# Side-chain replacements in an antibody Fv directed at a MerR family regulator

The target was a MerR family transcriptional regulator from Aneurinibacillus aneurinilyticus, and the binder was an antibody Fv.

Target sequence: MHTYTAKQITDILQSEGQNINLRTVRYCTQIGILPPLELVGNKRVYTDHHLYYIRAVLTLAKTGESLASIQEKLQSLSLEAIKKISEQMPLYHSERVLENQTHKISED

Starting design: VH: EVQLLESGPELVRLGASVKVSCKASGYTSGVQQYYWVKQSHGKSLEWIGYILDMNDRTSYNQKFKGKATLTVDKSSSTAFMHLNSLTSEDSAVYYCARAVGSLYYPGIMAYWGQGTSVTVSS VL: DIVMTQAAPSVPVTPGESVSISCRSSKSLDDGGGPPDLYWFLQRPGQSPQLLIYRVSNRYSGVPDRFSGSGSGTAFTLRISKVEAEDVGVYYCMQDDDGHPTFGGGTKLDVK

In silico complex, binder last:
């Protein structure tokens, strides 16, 4: 399990082509759409799980869903399901990989 | 137009409790975040805490943990602040403020209620 | 908590003159993520605070362009050009960069 600062999370997402800044990453934490930050020593840190959640939020947001609706969906999903949505984030820019998965779990 | 309407002035006894309400009106889309702010007479503004109506998540200024409890009723678009064990130091004007935010435009503290005066008497 | 300091508790001004109000933070608000959440509010006599400036330099909707904000690091400034009589009140800076808002002590603009 890798750990990250908010800045490191931001840099990763920007390197993946997301138009997102440090304020947005901190906002996701502030509004509680992510899991609680983990404590390592005296520091609260982001983990790979938080990265999966943020990627899933960004993926679902591209469909026009509200943050309230997105949070409701994420609360009903297992970590494995969230991770699967997270893995589709770069693929929306490629357009064809998601359409090759004809047995989607759900529609948004 | 008034977007946040707070409850009226309160005169309360030492050691009692008070509940201040903050009713939002108008169209709302996005994440609603309600802040509570204390202003003692002739003094600056002091943040108490916030609550989100999306998920009831709260955050408190450490100074007000145990003193203030924040709740929200989504169906009436009304935020509440409960203050317990009142002392003379709790006499102040209490403001609610609201930020409306979205993923790419995190909210700003733009909307303020008119303030609720709380006076604690012995 | 980040302490916000407004060193001048009051500033007298004549209508038509320009004024600057200073605000300093106890630690740098710079973190490489763009403009920090540094706000300016005006509280007119008998009124609630109203937002003037957000994220250092952005004017809120309906705020006249004679109000401008600037600064970085630990030092921030609200500038009011061509002050008008209705600009009287107390100006507060606030930061919310760490998720726990803190306000400056306020600067009263005494318009003569």

Residues are numbered sequentially along each chain, not by an antibody scheme. Binder residues carry the prefix VH or VL; all others belong to the target. None of these binders was made or assayed, and all structures and outcomes are computed predictions.

The site was mostly helical. VH V31, VH L52, VH M54 and VH L103 lay against a nonpolar surface that included I31, V57 and L67, while VH Y50 and VH N55 hydrogen-bonded to the backbone at Q30 and I31, respectively. Acidic VL residues formed salt bridges with R23 and R26. Each step modified the best design so far, called the current lead, and was compared with it.

## Step 1: VH L103F and VL G33V

VH L103, in CDR-H3, rested against T24, V57 and L67, and its backbone hydrogen-bonded to T24. VL G33, in CDR-L1, only grazed L22. The double variant showed a large loss of predicted affinity.

The phenylalanine touched V57, L58 and L67 but gave up T24, while the valine met N21 and L22. Hydrogen bonds to Q30 appeared elsewhere, and the salt bridge from VL D97 to R26 disappeared. Added bulk may have shifted the interface, although neither replacement could be blamed individually.

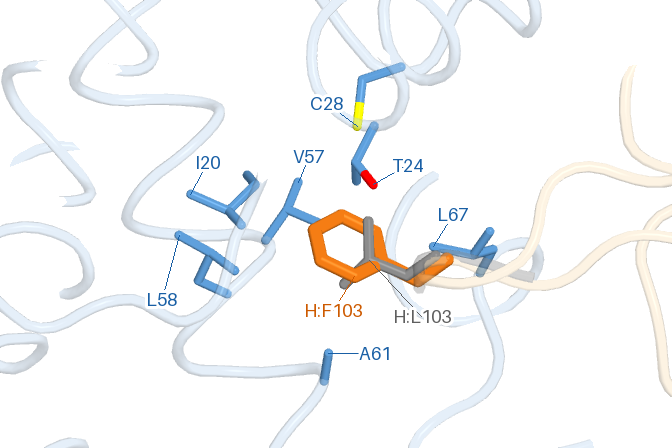
VH L103F near target T24, V57, L58 and L67, with the old side chain gray, the new one orange and target residues blue. In every panel, a dashed line is a polar contact in that particular model; the description keeps to bonds found in a majority of the models.

## Step 2: VH P106S

The ring of VH P106, in CDR-H3, lay against R23 and Y27. The predicted outcome of replacing it with serine was a loss of binding to the target.

Serine merely brushed R23 and no longer reached Y27, and a new salt bridge from VL D98 to R26 did not compensate. Proline probably supplied both a nonpolar surface for the aromatic ring and a restraint on the loop.

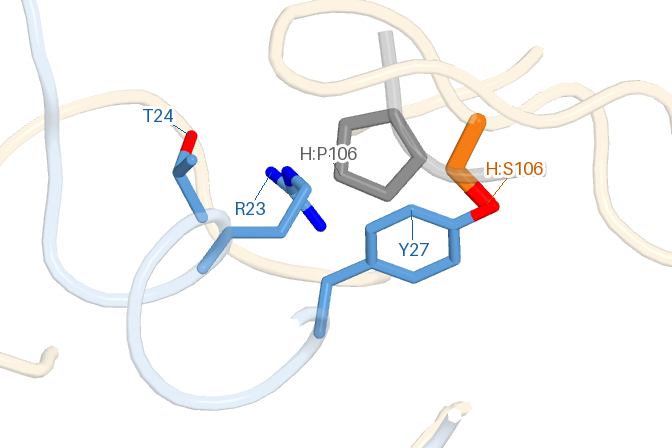
VH P106S with target R23, T24 and Y27.

## Step 3: VL G34E and VL D37E

In CDR-L1, VL G34 had no persistent target contact, whereas VL D37 formed a salt bridge with R23. According to the prediction, the double variant bound better than the current lead, and both replacements were carried forward.

VL E37 kept the salt bridge. VL E34 settled against N21 and L22 and hydrogen-bonded to the L22 backbone. These added contacts offered a plausible explanation, but the longer reach of VL E37 could also have contributed.

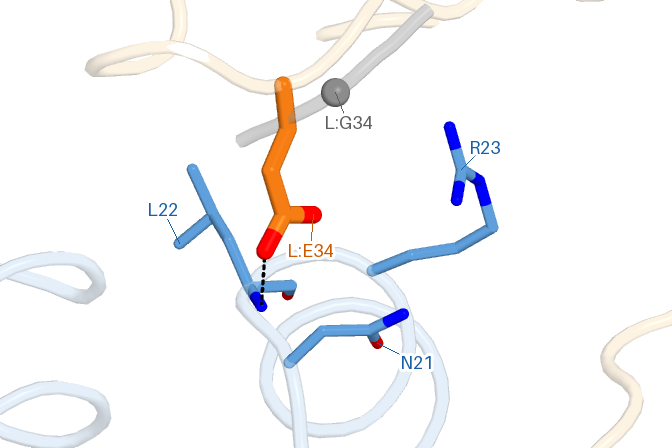
VL G34E with target N21, L22 and R23.

## Step 4: VL P35D

VL P35, in the same loop, hydrogen-bonded to R23 through its backbone. In the model, replacement with aspartate likely left complex formation about the same, so proline was retained.

Aspartate made the same backbone bond and gained no salt bridge. The interaction belonged to the main chain, which probably explained the tolerance for so different a side chain.

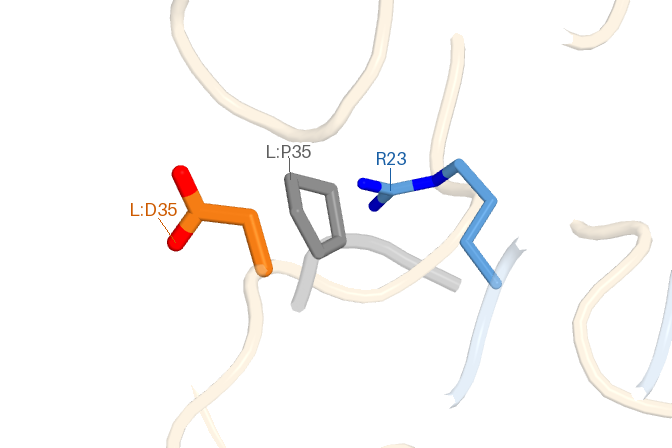
VL P35D beside target R23.

## Step 5: VH Q33S

VH Q33, in CDR-H1, leaned against Q30. Shortening it to serine was a probable impairment of computed binding.

Serine made no lasting target contact. VL E37 gained packing against R23 and VL D97 a backbone hydrogen bond to R26, but these apparently did not make up for a side chain too short to reach Q30.

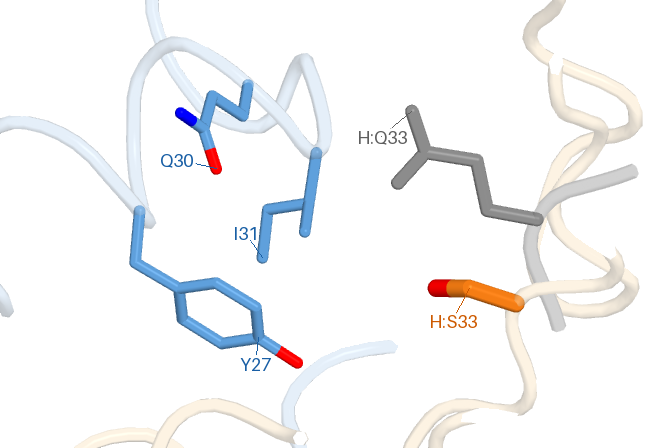
VH Q33S with target Y27, Q30 and I31.

## Step 6: VH G101R

VH G101, in CDR-H3, made only glancing contact with Y27. Compared with the current lead, the arginine variant was predicted to have greatly reduced affinity.

Arginine lay against Y27, bonded to it through the binder backbone, and hydrogen-bonded to Q30. Meanwhile, VH P106 lost its contact with Y27. The large side chain may have displaced useful packing, or the loop may have needed a conformation accessible to glycine. New contacts alone were a poor guide.

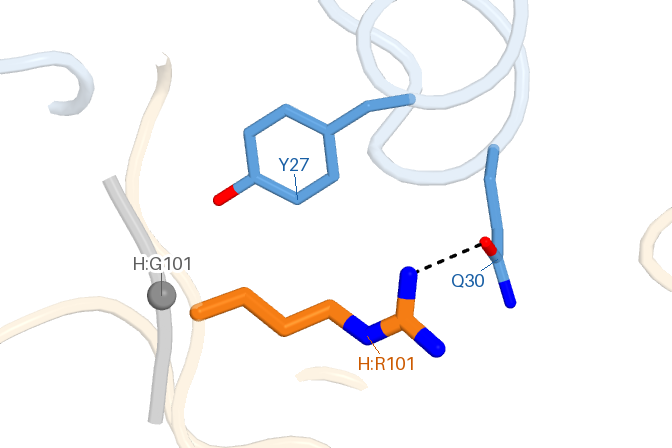
VH G101R with target Y27 and Q30.

## Step 7: VH M109I

VH M109, also in CDR-H3, did not engage the target consistently. The isoleucine variant showed a loss of predicted affinity.

Isoleucine made no regular contact either, so direct contacts did not explain the result. The salt bridge from VL D97 to R26 was lost, suggesting that the branched side chain might have altered packing within the Fv.

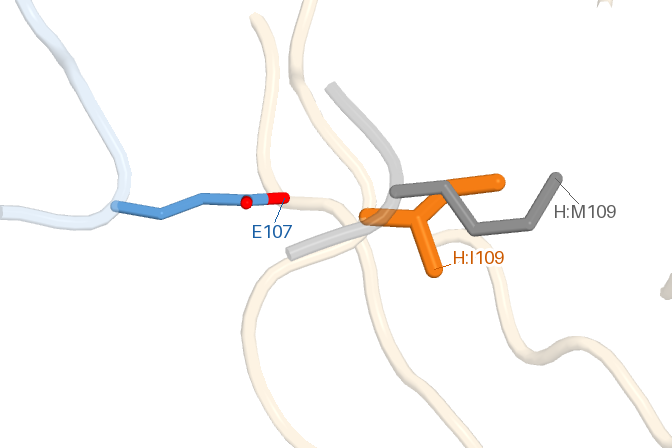
VH M109I, drawn with target E107.

## Step 8: VH Y50T and VL D31N

VH Y50, in CDR-H2, rested on Q30 and hydrogen-bonded to its backbone. VL D31, in CDR-L1, touched L22 and formed a salt bridge with R26. The computed outcome of replacing both was a large loss of binding.

Threonine fell short of the target. Asparagine kept a hydrogen bond to R26 but lost the charge pairing and the L22 contact. Either replacement could have been responsible.

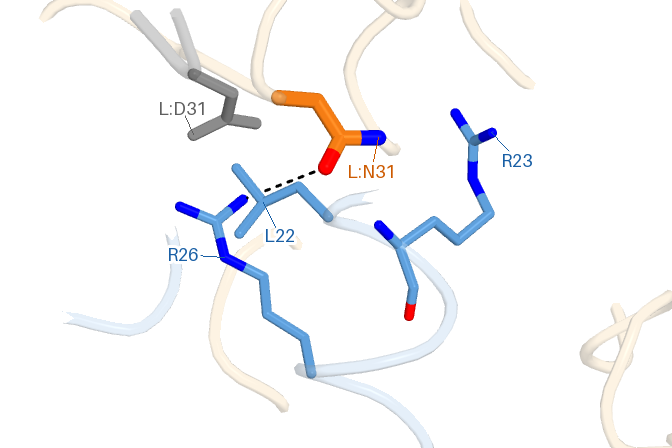
VL D31N with target L22, R23 and R26.

## Step 9: VL D31E

Here VL D31, the partner of L22 and R26, was lengthened by a methylene group with its charge intact. According to the prediction, the variant bound about as well as the current lead, which was kept.

Glutamate held neither contact, so those interactions appeared dispensable, at least while the negative charge remained. This cast suspicion on VH Y50T in step 8, without excluding a cost from neutralizing VL D31.

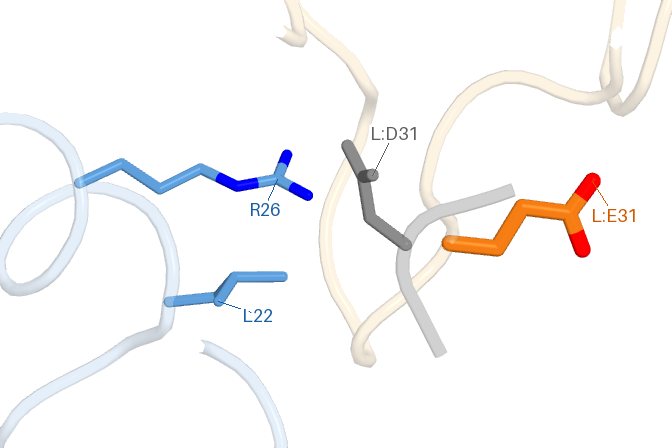
VL D31E with target L22 and R26.

## Step 10: VH G101P and VH S102Q

Both CDR-H3 residues lightly touched Y27, and VH S102 also brushed L67. In the model, the paired replacements likely disfavored complex formation, and by a wide margin.

The variant could not be placed reliably on the target, so its contacts were unknown. Proline may have distorted the loop, consistent with a preference for glycine in step 6, but the glutamine's effect was not separated.

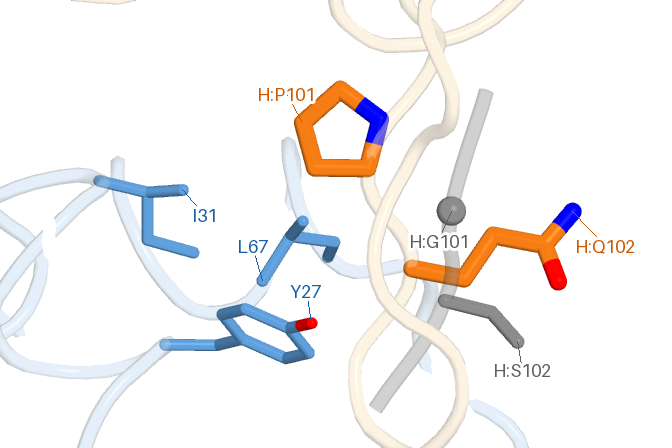
VH G101P and VH S102Q with target Y27, I31 and L67.

## Step 11: VH S29F and VH R57Y

VH S29, in CDR-H1, had no stable target contact. VH R57, in CDR-H2, touched I31 and hydrogen-bonded to the Q30 backbone. The pair was a probable improvement in modelled binding, and the variant became the current lead.

Tyrosine spread across Q30, I31 and G32, and VL D97 gained a backbone hydrogen bond to R26. Phenylalanine did not engage the target. An aromatic ring covering the helix end seemed the likelier cause, although it was not examined alone.

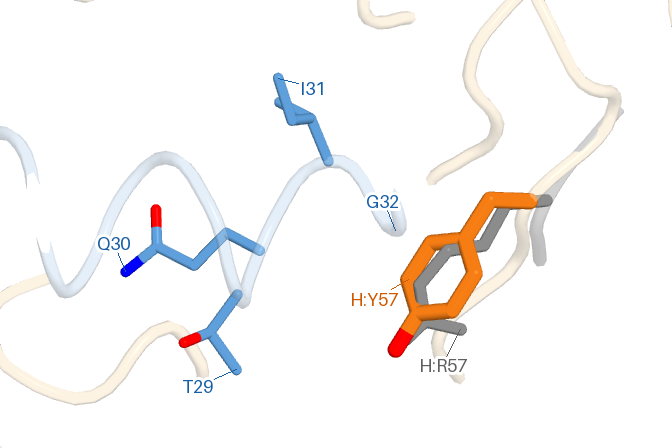
VH R57Y with target T29, Q30, I31 and G32.

## Step 12: VH L52V

VH L52, in CDR-H2, made nonpolar contact with I31. Compared with the current lead, VH L52V was predicted to enhance affinity, and it was carried forward.

Valine also touched I31, so the contacts did not reveal the reason. Its smaller, less flexible side chain may have fitted more easily among the neighbouring residues.

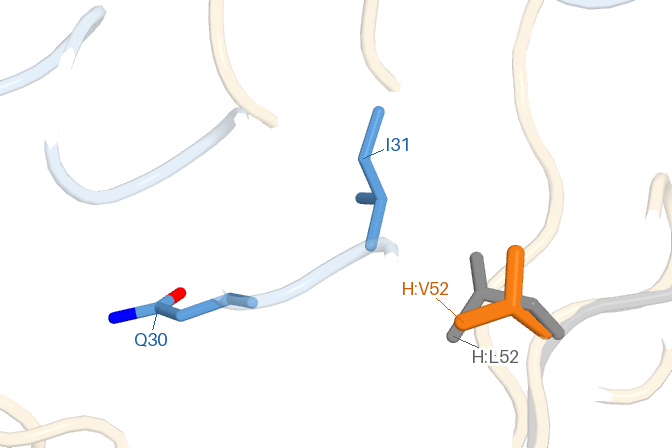
VH L52V with target Q30 and I31.

## Step 13: VH V52D and VL E37Q

VH V52 sat against I31, and VL E37 paired with the charge of R23. The double variant showed a large loss of predicted affinity.

No dependable model of the complex emerged. Chemically, both replacements were suspect: aspartate would bring a charge against a nonpolar side chain, and glutamine could not sustain the salt bridge.

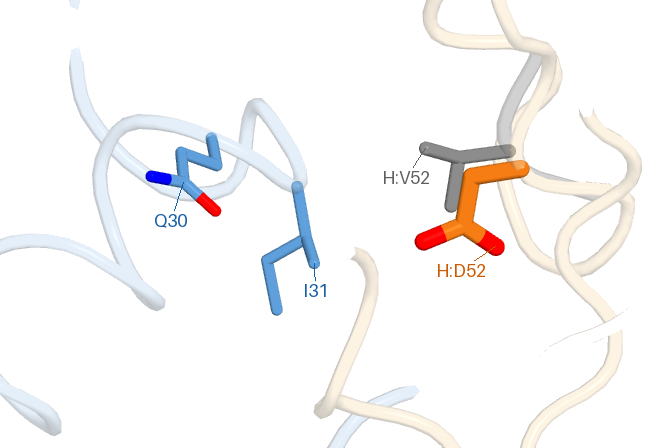
VH V52D, laid onto the earlier design's pose, with target Q30 and I31.

## Step 14: VH V52P

VH V52, in contact with I31, was next changed to proline. The predicted outcome was a large loss of binding to the target.

Proline still touched I31, but VH Y50 lost its hydrogen bond to Q30, and VH M54 left I31 and L67. VH Y57 gained contacts with target L34, P35 and P36. Proline's constrained backbone probably reshaped CDR-H2 at the expense of its neighbours.

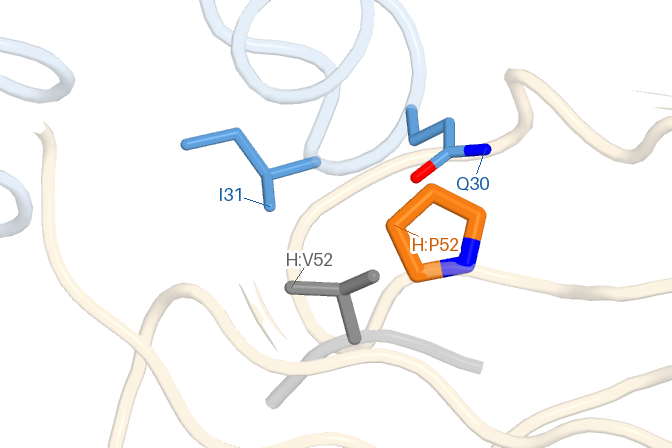
VH V52P with target Q30 and I31.

## Step 15: VH F29S and VH Q33I

In the current lead, VH F29 had no regular target partner, and VH Q33 only skimmed Y27, Q30 and I31. According to the prediction, the double variant bound much as the current lead did, and it was not adopted.

The restored serine stayed out of contact, while isoleucine lay against Q30. Hydrogen bonds formed from VH Y35 to Q30 and from the VH G101 backbone to Y27, but VH Y57 lost Q30. Taken with step 5, this suggested that reach mattered more than polarity at VH position 33, though the paired replacements could have offset each other.

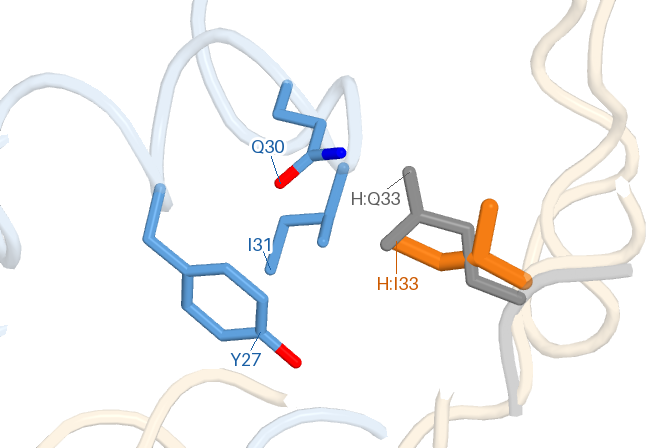
VH Q33I with target Y27, Q30 and I31.

## Step 16: VH F29E and VH S102N

VH F29 lacked a lasting contact, and VH S102 lay at the fringe of Y27 and L67. In the model, these replacements likely left complex formation essentially unaffected, and the current lead stood.

Glutamate found no steady partner, asparagine kept the same faint contacts, and the VH G101 backbone gained a hydrogen bond to Y27. Both positions probably tolerated these changes because their side chains contributed little to the interface.

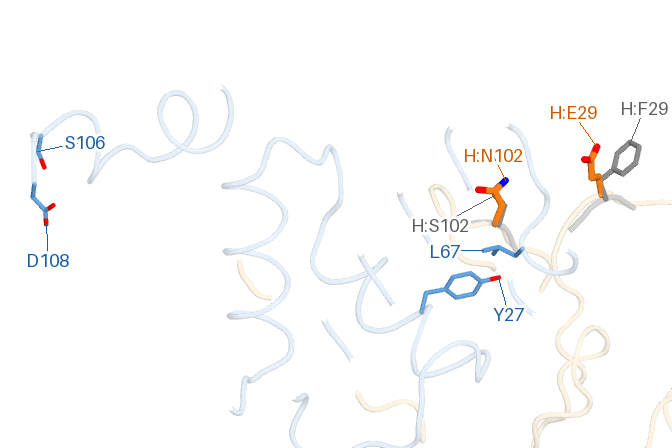
VH S102N and VH F29E, drawn with target Y27, L67, S106 and D108.

## The design with VH S29F, VH L52V, VH R57Y, VL G34E and VL D37E

The best design overall was the lead from step 12. Its predicted binding was far better than that of the starting design, and its interface was modelled with confidence.

Final design: VH: EVQLLESGPELVRLGASVKVSCKASGYTFGVQQYYWVKQSHGKSLEWIGYIVDMNDYTSYNQKFKGKATLTVDKSSSTAFMHLNSLTSEDSAVYYCARAVGSLYYPGIMAYWGQGTSVTVSS VL: DIVMTQAAPSVPVTPGESVSISCRSSKSLDDGGEPPELYWFLQRPGQSPQLLIYRVSNRYSGVPDRFSGSGSGTAFTLRISKVEAEDVGVYYCMQDDDGHPTFGGGTKLDVK

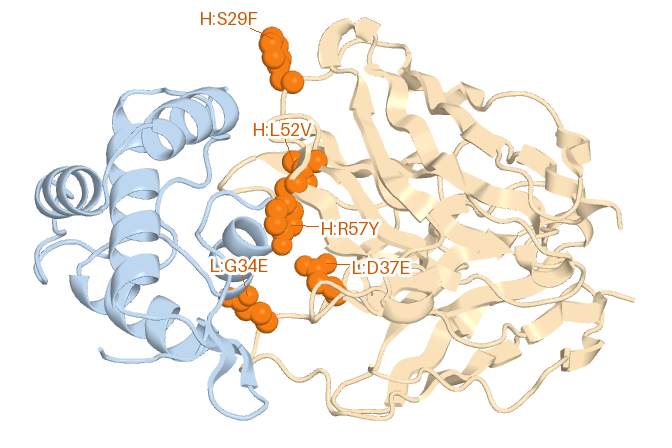
The whole final complex, with the target pale blue, the binder pale orange and side chains that differ from the start as orange spheres.

## What the target wants from a binder

Around Q30, I31 and L67, the predictions favored nonpolar packing edged with hydrogen bonds to the target backbone. Compact VH V52, nonpolar VH V31 and VH M54, and aromatic VH Y57 supplied packing, while VH Y50 and VH N55 supplied the bonds. VH position 33 appeared to need enough length to reach Q30. In CDR-H3, the favored residues were VH L103 against T24, V57 and L67, VH P106 against R23 and Y27, and VH G101 and VH M109, probably for loop shape.

From N21 to R26, the predictions favored acidic VL loops, with VL E34 against N21, VL E37 paired with R23, and VL D31 and VL D97 paired with R26. VL R55 remained close to the like charge of R23, a possible liability that was not explored.

The predictions argued against proline at VH position 52, serine at VH positions 33 and 106, arginine at VH position 101 and isoleucine at VH position 109. Less certainly, because the evidence came from paired replacements, they also discouraged enlarging VH L103, shortening VH Y50, placing a charge at VH position 52 and neutralizing the acids that faced the target's arginines.